Client: Which surface does my antibody Fv cover on its target, a bacterial DUF218 domain-containing protein?

Target: MVVAVILGKRLNDDGSFSEILQRRMSLALQLYKQEKPDYIIVSGGIANPKAGVAEGQKMYDFLVENGVPEKKLIKETESMTTKENAKYTIPMAISLQTNRLILCTSKEHMNRFYLNPYKLFLKAKKKFGGNFELVKYSD

Starting Fv: VH: QVQLVQSGAEVKKPGASVKVSCKASGYNFLFNRIHWVRQAPGQGLEWMGYINPLLDEAKYNEKFKGKATMTSDTSASTAYMELSSLRSDDTAVYYCARTSIVDPNMDYWGQGTTVTVSS VL: DIVMTQSPSTLSASVGDRVTITCKASQSVYKNLAWYQQKPGKAPKLLISDAKTLQSGVPSRFSGSGSGTEFTLTISSLQPDDFATYFCQQYSGPVLTFGQGTKLEIK

This is the structural model for those sequences.
């Protein structure tokens, strides 16, 4: 079971993607074609109250519009932070019996010194007893 | 074979409290949330919140913060909801219902627990 | 909170009729809408998720449609077992909300 997690970014007030989130979504389509995951989890909540919609919902819609089957998509829409992305999606991956989890985000986020997404996901994997391989995927 | 069995009906005086239980079987209790939904006599359904057993964390509808307390006992595969400072308008049927962490739909429900608050 | 409004509140129909129940949301809920059936003295039963996905064991005479703010539950040929109250419910916002219900009665 190969699962990908795509990390969201705060939406613009009108619900549109920021430039960074647009790059992550292009990367997600590339991942879908190259890695052919069994499932893709789109992760992000309503971090911008003015947008009034979860990042995961908008990311889901984008992937469907671009040819990803709905049955391969799972929404995680309660996360407000990278730590919560890990806290909520690592249990999903365990529940799916994942053996390879692909963490997908933009390179600046993946390489961030503080609150590093890979380190936070690795910490959550250990905390919840995950036995899957955690792999980085960035531009 | 998924089953949620709730505790029996309760009759309480105003100002008292009540604790309703919801015992789960037939699935992995840790990886599923238990929601609480109330239905006042002749009324519709109202979502109160959920407990996440894995995280030991509750999320509340703001309307019920301070009124309801949601907890779980993982060793007993049981969720609880306590209602405090009962009033006559807390008279309702209270349901528990589960969702999985990957599917947000309430696919299995308890039989309901009638709570009657009268002087 | 996202307000869910059902119409009609009560519907009288005969066995064999085609019936339609409408649910309107105060803002877009995308496809994050479920339909439930409830019989007197019983818990709700999930019929449809994601606006149109039939749950296992639900008869094919039930169908859902819509997205955004308007949704429809249709029963193509009403059976005696279908007389019940029907609720829509959104799970797009942080607070889950139900429609007020539609009571489907035998005429």
């Amino acid at each position: 079971m190969v699962v990908a997690v795509i990390l969201g970014k705060r939406l613009n007030d009108d619900g549109s993607f920021s430039e960074i989130l647009q790059r992550r979504m292009s990367l997600a389509l590339q991942l879908y074609k190259q890695e052919k995951p069994d499932y893709i989890i789109v992760s992000g909540g309503i971090a911008n109250p003015k947008a009034g919609v979860a990042e995961g919902q908008k990311m889901y819609d984008f992937l469907v519009e671009n040819g990803v089957p709905e049955k391969k998509l799972i929404k995680e829409t309660e996360s407000m932070t990278t730590k919560e992305n890990a806290k909520y999606t690592i249990p999903m991956a365990i529940s799916l019996q994942t053996n390879r989890l692909i963490l997908c985000t933009s390179k600046e986020h993946m390489n961030r010194f503080y609150l590093n997404p890979y380190k936070l996901f690795l910490k959550a994997k250990k905390k919840f007893g995950g036995n899957f391989e955690l792999v980085k995927y960035s531009d | 074979q998924v089953q949620l069995v709730q505790s029996g009906a309760e009759v309480k005086k105003p100002g008292a409290s009540v604790k309703v239980s919801c015992k789960a079987s037939g699935y992995n209790f840790l990886f599923n949330r238990i929601h609480w939904v109330r239905q006042a006599p002749g009324q519709g359904l109202e979502w109160m919140g959920y407990i996440n057993p894995l995280l030991d964390e509750a999320k509340y509808n703001e309307k019920f913060k301070g009124k309801a307390t949601m907890t779980s006992d993982t060793s007993a595969s049981t969720a609880y909801m306590e209602l405090s400072s009962l009033r006559s308008d807390d008279t309702a049927v209270y349901y528990c219902a589960r969702t999985s962490i990957v599917d947000p739909n309430m696919d299995y429900w308890g039989q309901g627990t009638t709570v009657t608050v009268s002087s | 909170d996202i307000v869910m409004t059902q119409s009609p509140s009560t519907l009288s129909a005969s066995v064999g009729d085609r019936v339609t129940i409408t649910c309107k949301a105060s803002q877009s809920v995308y496809k994050n809408l479920a339909w439930y059936q409830q019989k007197p003295g019983k818990a709700p039963k999930l019929l449809i998720s994601d606006a149109k996905t039939l749950q296992s064991g639900v008869p094919s005479r039930f169908s859902g449609s819509g997205s955004g703010t308007e949704f429809t539950l249709t029963i193509s040929s009403l059976q005696p077992d279908d007389f019940a109250t029907y609720f829509c419910q959104q799970y797009s916002g942080p607070v889950l909300t139900f429609g007020q219900g539609t009571k489907l009665e035998i005429k």

Consultant: A mostly helical face, with hydrophobic residues such as P91, M92 and F128 and polar ones such as Q57, K75 and E78. Every structure and binding effect here is predicted; none is measured. Numbering is sequential along each chain, and antibody residues are marked heavy or light.

Client: Light N32 hydrogen-bonds to target Q57 and K75, while light S92 has no stable contact. Can I order light N32->P with S92->D without losing binding?

Consultant: No, predicted binding drops sharply. Both new residues only graze the target. Proline lacks the amide that makes those bonds, a plausible cause, though either replacement could contribute.

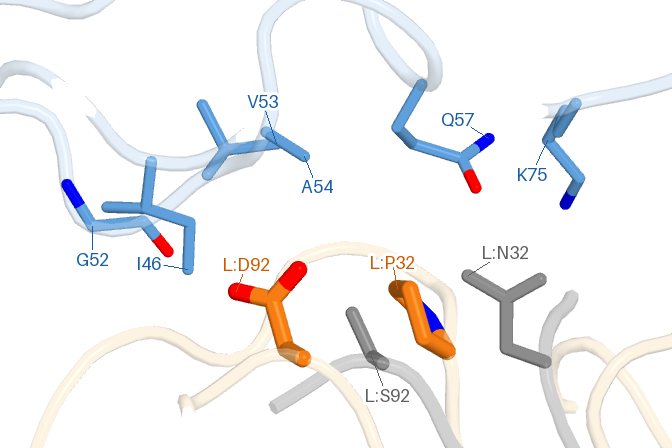
Light N32->P and S92->D near target V53, Q57 and K75, with old side chains gray, new ones orange and target residues blue. Here and below, any dashes link polar atoms that lie close in one sampled model; only those that persist from model to model count as bonds in the text.

Client: Heavy V102 rests against target M92. How does heavy V102->D compare with the parent, our best design so far?

Consultant: It is predicted to fall far short. No reliable pose emerges, but burying a charge against methionine is probably costly.

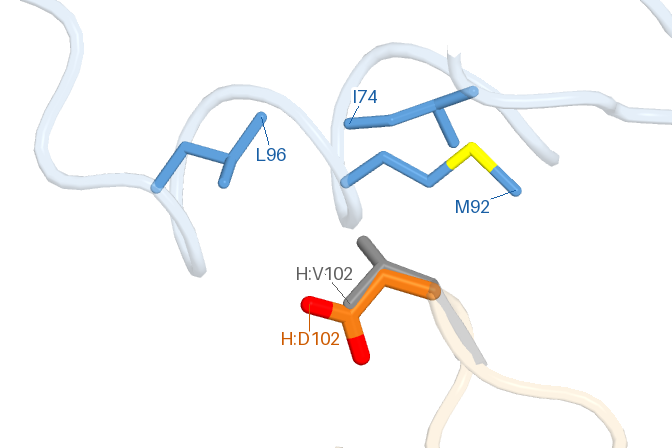
Heavy V102->D, laid onto the parent's pose, with target I74, M92 and L96.

Client: Light Q27 brushes target G52, and light N32 bonds to Q57 and K75. Where does light Q27->H with N32->Q land?

Consultant: Below the parent in predicted affinity. Histidine finds no lasting partner, and glutamine loses both hydrogen bonds. Its extra length may misplace the amide, though this trial cannot separate the replacements.

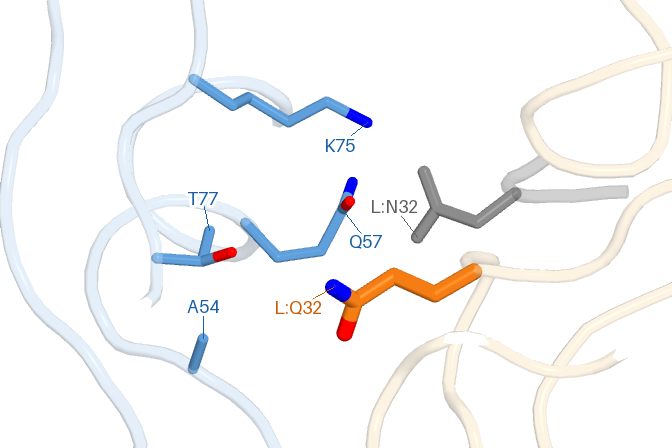
Light N32->Q with target Q57, K75 and T77.

Client: Light Y30 lies against target V53 and Q57. Is light Y30->A worth synthesizing for tighter binding?

Consultant: No, it is expected to bind worse. Alanine only skims target D61, and several heavy-chain contacts also disappear. The ring's packing may help seat the whole Fv.

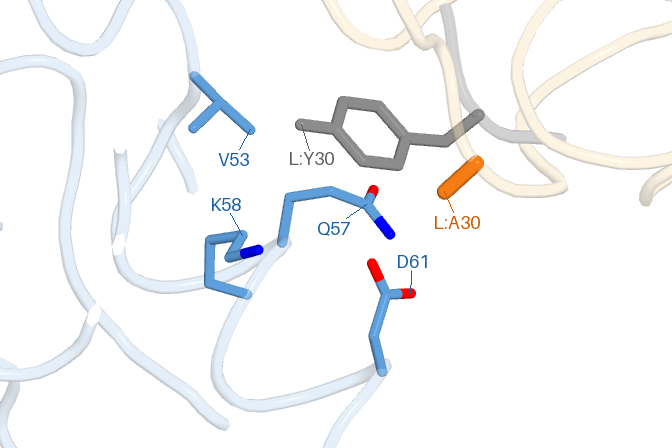
Light Y30->A with target V53, Q57 and D61.

Client: Light T53 has no consistent target contact. Can I order light T53->Y without losing binding?

Consultant: Yes, predicted binding improves, and this becomes the parent. Tyrosine hydrogen-bonds to target E70, apparently carrying its hydroxyl across a gap that threonine cannot span.

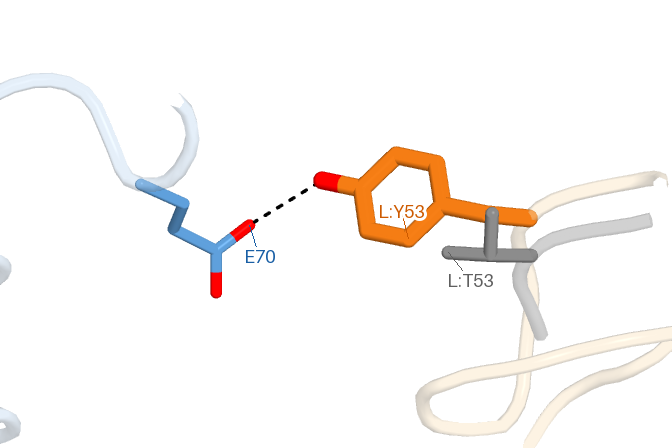
Light T53->Y with target E70.

Client: Heavy L54 packs against target P91 and F128, while heavy T99 has no lasting contact. How does heavy L54->M with T99->S compare?

Consultant: It outperforms the parent in the predictions, so both carry forward. Methionine keeps the same partners, serine gains none, and heavy R33 loses its salt bridge to target E78. These contacts do not explain the gain.

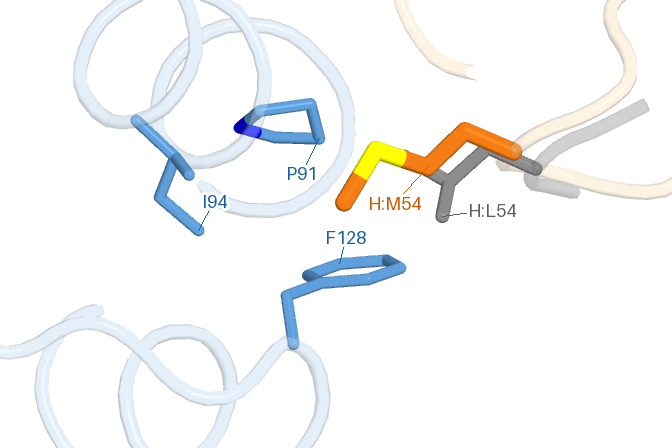
Heavy L54->M with target P91, I94 and F128.

Client: Heavy F31 now sits against target I94 and S95, and light V29 has no stable partner. Where does heavy F31->H with light V29->I land?

Consultant: Below the parent, as modelled. Histidine touches the same residues and isoleucine stays unengaged. A smaller, more polar ring may suit target I94 less well, but either replacement could be responsible.

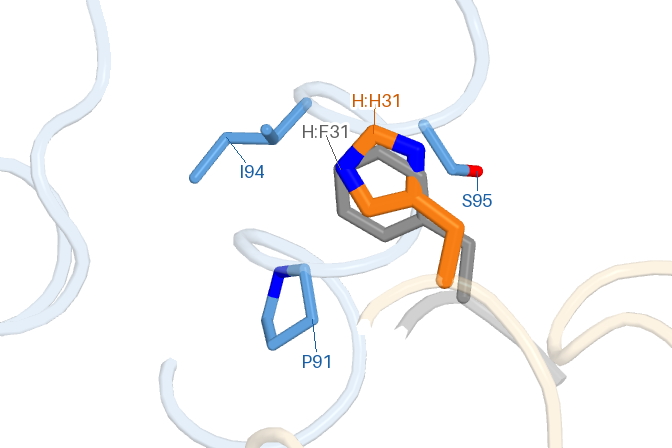
Heavy F31->H with target P91, I94 and S95.

Client: Back to light Y30, against target V53 and Q57. Is light Y30->W worth synthesizing for tighter binding?

Consultant: Probably not; predicted binding looks unchanged, so the parent stays. Tryptophan keeps that packing and adds a hydrogen bond to target D61 without net benefit. Given the alanine result, aromatic bulk seems to be what matters.

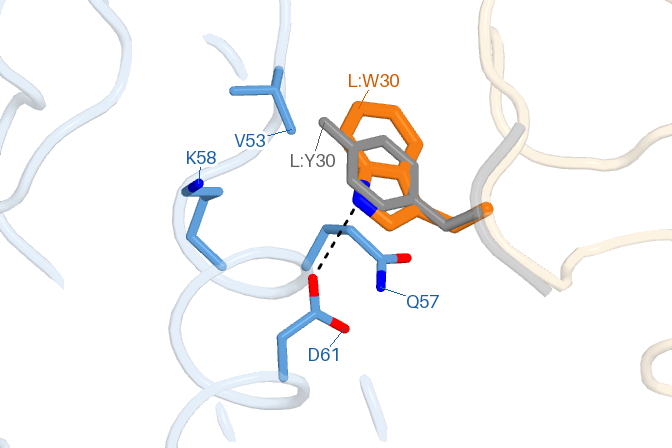
Light Y30->W with target V53, Q57 and D61.

Client: Heavy N52 makes no persistent contact, and heavy M54 meets target P91 and F128. Can I order heavy N52->L with M54->I without losing binding?

Consultant: Yes, binding is expected to improve, and both enter the parent. Leucine has no regular partner, isoleucine keeps methionine's, and heavy F31 regains target P91. A stiffer, branched side chain may settle this patch, though neither replacement earns sole credit.

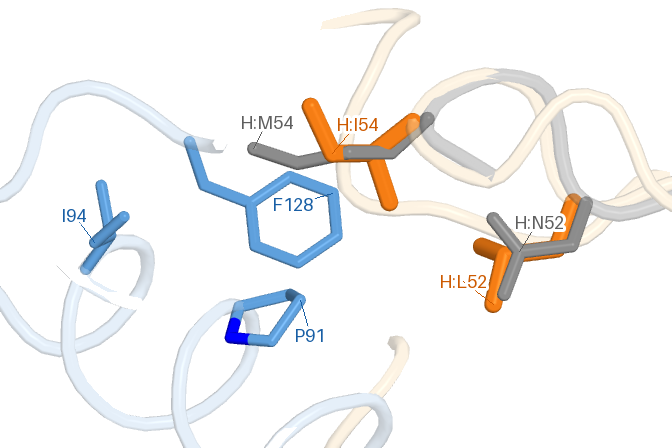
Heavy M54->I and N52->L with target P91, I94 and F128.

Client: Heavy K59 forms a salt bridge with target E78, and heavy I101 leans on P91 and M92. How does heavy K59->N with I101->L compare?

Consultant: Its computed affinity falls short of the parent's. Asparagine offers E78 only a neutral hydrogen bond. Leucine keeps both partners, but heavy I54 loses P91. Lost charge pairing or shifted packing could account for it.

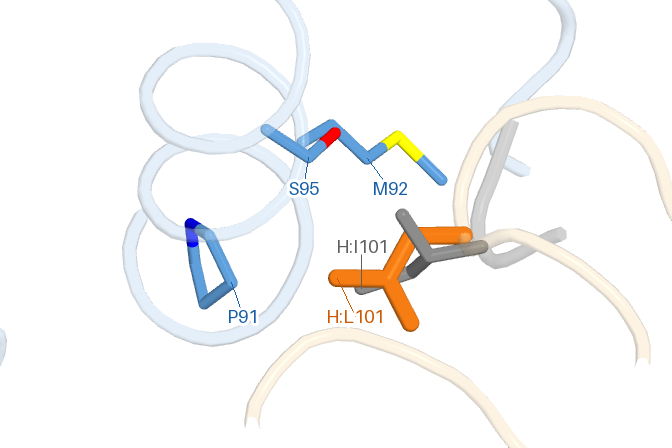
Heavy I101->L with target P91, M92 and S95.

Client: Heavy I54 contacts target P91 and F128, while heavy S99 lacks a steady partner. Where does heavy I54->L with S99->T land?

Consultant: Far below the parent in predicted binding. Restoring these starting residues leaves the contacts unchanged, so they offer no explanation. Side-chain shape or loop support may matter, perhaps more with heavy L52 present.

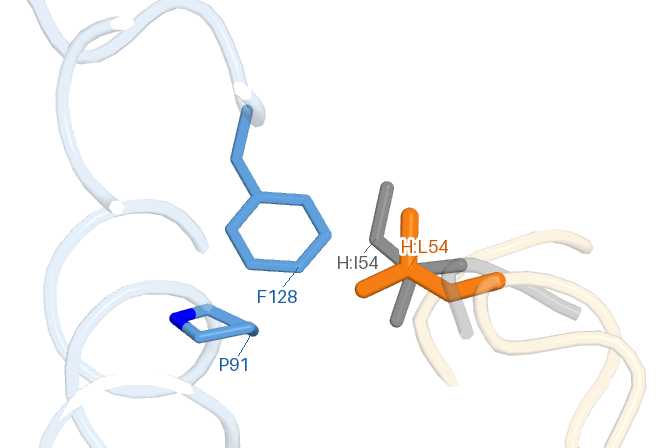
Heavy I54->L with target P91 and F128.

Client: With heavy I54 on that same pair, and light N32 bonded to target Q57 and K75, is heavy I54->F with light N32->D worth synthesizing?

Consultant: No, it is predicted to bind worse. Aspartate forms a salt bridge with K75 but gives up Q57. Phenylalanine keeps P91 and F128, yet heavy F31 loses P91 and heavy L55 loses target K87, while heavy I101 gains S95. Crowding by the ring or the missing hydrogen bond may outweigh the new contacts.

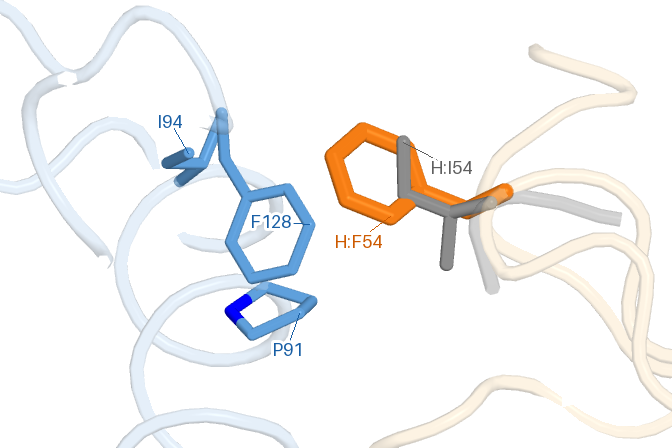
Heavy I54->F with target P91, I94 and F128.

Client: Heavy F31 covers target P91, I94 and S95, and light K52 grazes E70. Can I order heavy F31->W with light K52->H without losing binding?

Consultant: No, predicted binding drops. Both positions keep their contacts, leaving the cause unclear. Tryptophan may fit less neatly, or removing lysine may weaken attraction to the acidic E70.

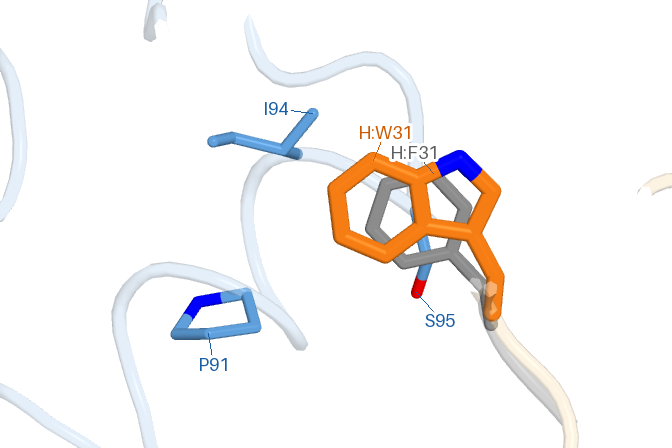
Heavy F31->W with target P91, I94 and S95.

Client: Heavy L55 nestles against target K87, Y88 and F128. How does heavy L55->V compare?

Consultant: It matches the parent closely in modelled affinity and is not carried forward. The shorter valine retains only F128, but heavy E57 gains a hydrogen bond to target Y88, which may compensate.

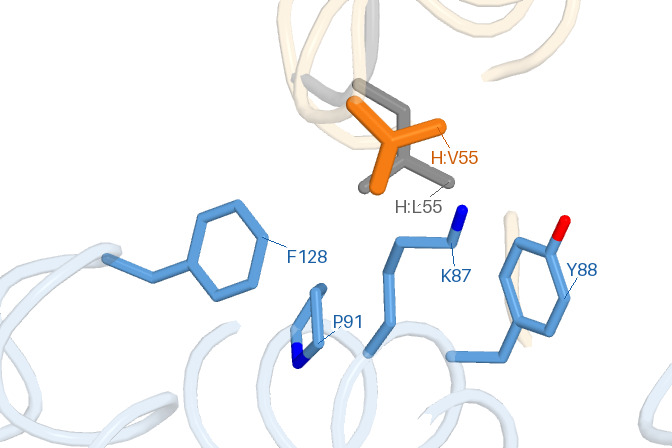
Heavy L55->V with target K87, Y88 and F128.

Client: Starting from heavy F31 on target P91, I94 and S95, where does heavy F31->N land?

Consultant: Below the parent, by prediction. Asparagine keeps only S95, and heavy I54 loses target F128. A small polar amide is probably poor cover for this hydrophobic surface.

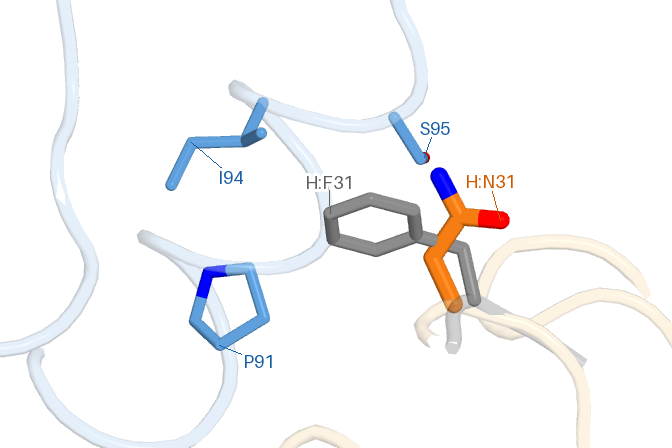
Heavy F31->N with target P91, I94 and S95.

Client: And at that same patch, is heavy F31->A worth synthesizing for tighter binding?

Consultant: No, it is expected to bind far worse. Alanine also retains only S95. Its methyl group presumably leaves bare the P91 and I94 surface that the ring covers.

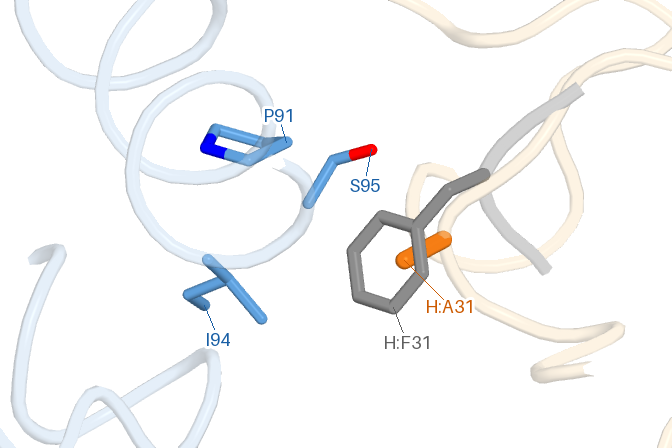
Heavy F31->A with target P91, I94 and S95.

Client: Which design is best overall?

Consultant: The one carrying light T53->Y and heavy N52->L, L54->I and T99->S, predicted to bind far better than the start, with a confidently modelled interface.

Its sequence: VH: QVQLVQSGAEVKKPGASVKVSCKASGYNFLFNRIHWVRQAPGQGLEWMGYILPILDEAKYNEKFKGKATMTSDTSASTAYMELSSLRSDDTAVYYCARSSIVDPNMDYWGQGTTVTVSS VL: DIVMTQSPSTLSASVGDRVTITCKASQSVYKNLAWYQQKPGKAPKLLISDAKYLQSGVPSRFSGSGSGTEFTLTISSLQPDDFATYFCQQYSGPVLTFGQGTKLEIK

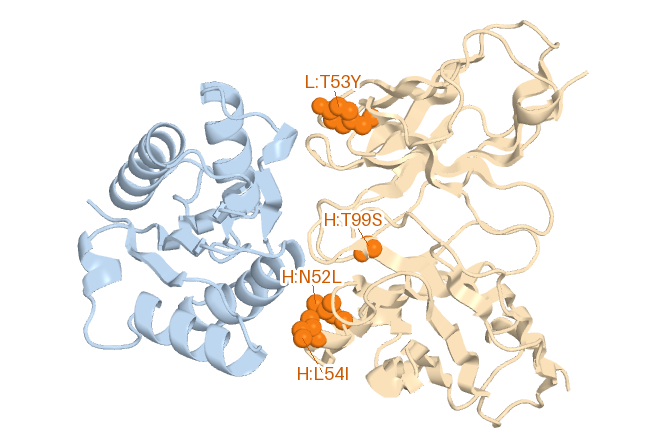
The final complex, with the target pale blue, the binder pale orange and side chains that differ from the start as orange spheres.

Client: What does this target want from a binder?

Consultant: The predictions favor well-fitted hydrophobic side chains around target P91, M92, I94 and F128: phenylalanine at heavy 31 and branched aliphatic residues at heavy I54, L55, I101 and V102, with valine tolerated at heavy 55. Heavy L52 and S99 accompany the gains, though their separate roles are unresolved.

They also favor a large aromatic at light 30 and accurately placed polar partners: light N32 for target Q57 and K75, light Y53 for E70, and salt bridges from heavy E57 and K59 to target K87 and E78.

They disfavor an acid at heavy 102, small or polar residues at heavy 31, and removing the ring at light 30. Every variant replacing light N32 also fares worse, though each carries another change. An added hydrogen bond or salt bridge does not by itself ensure tighter predicted binding.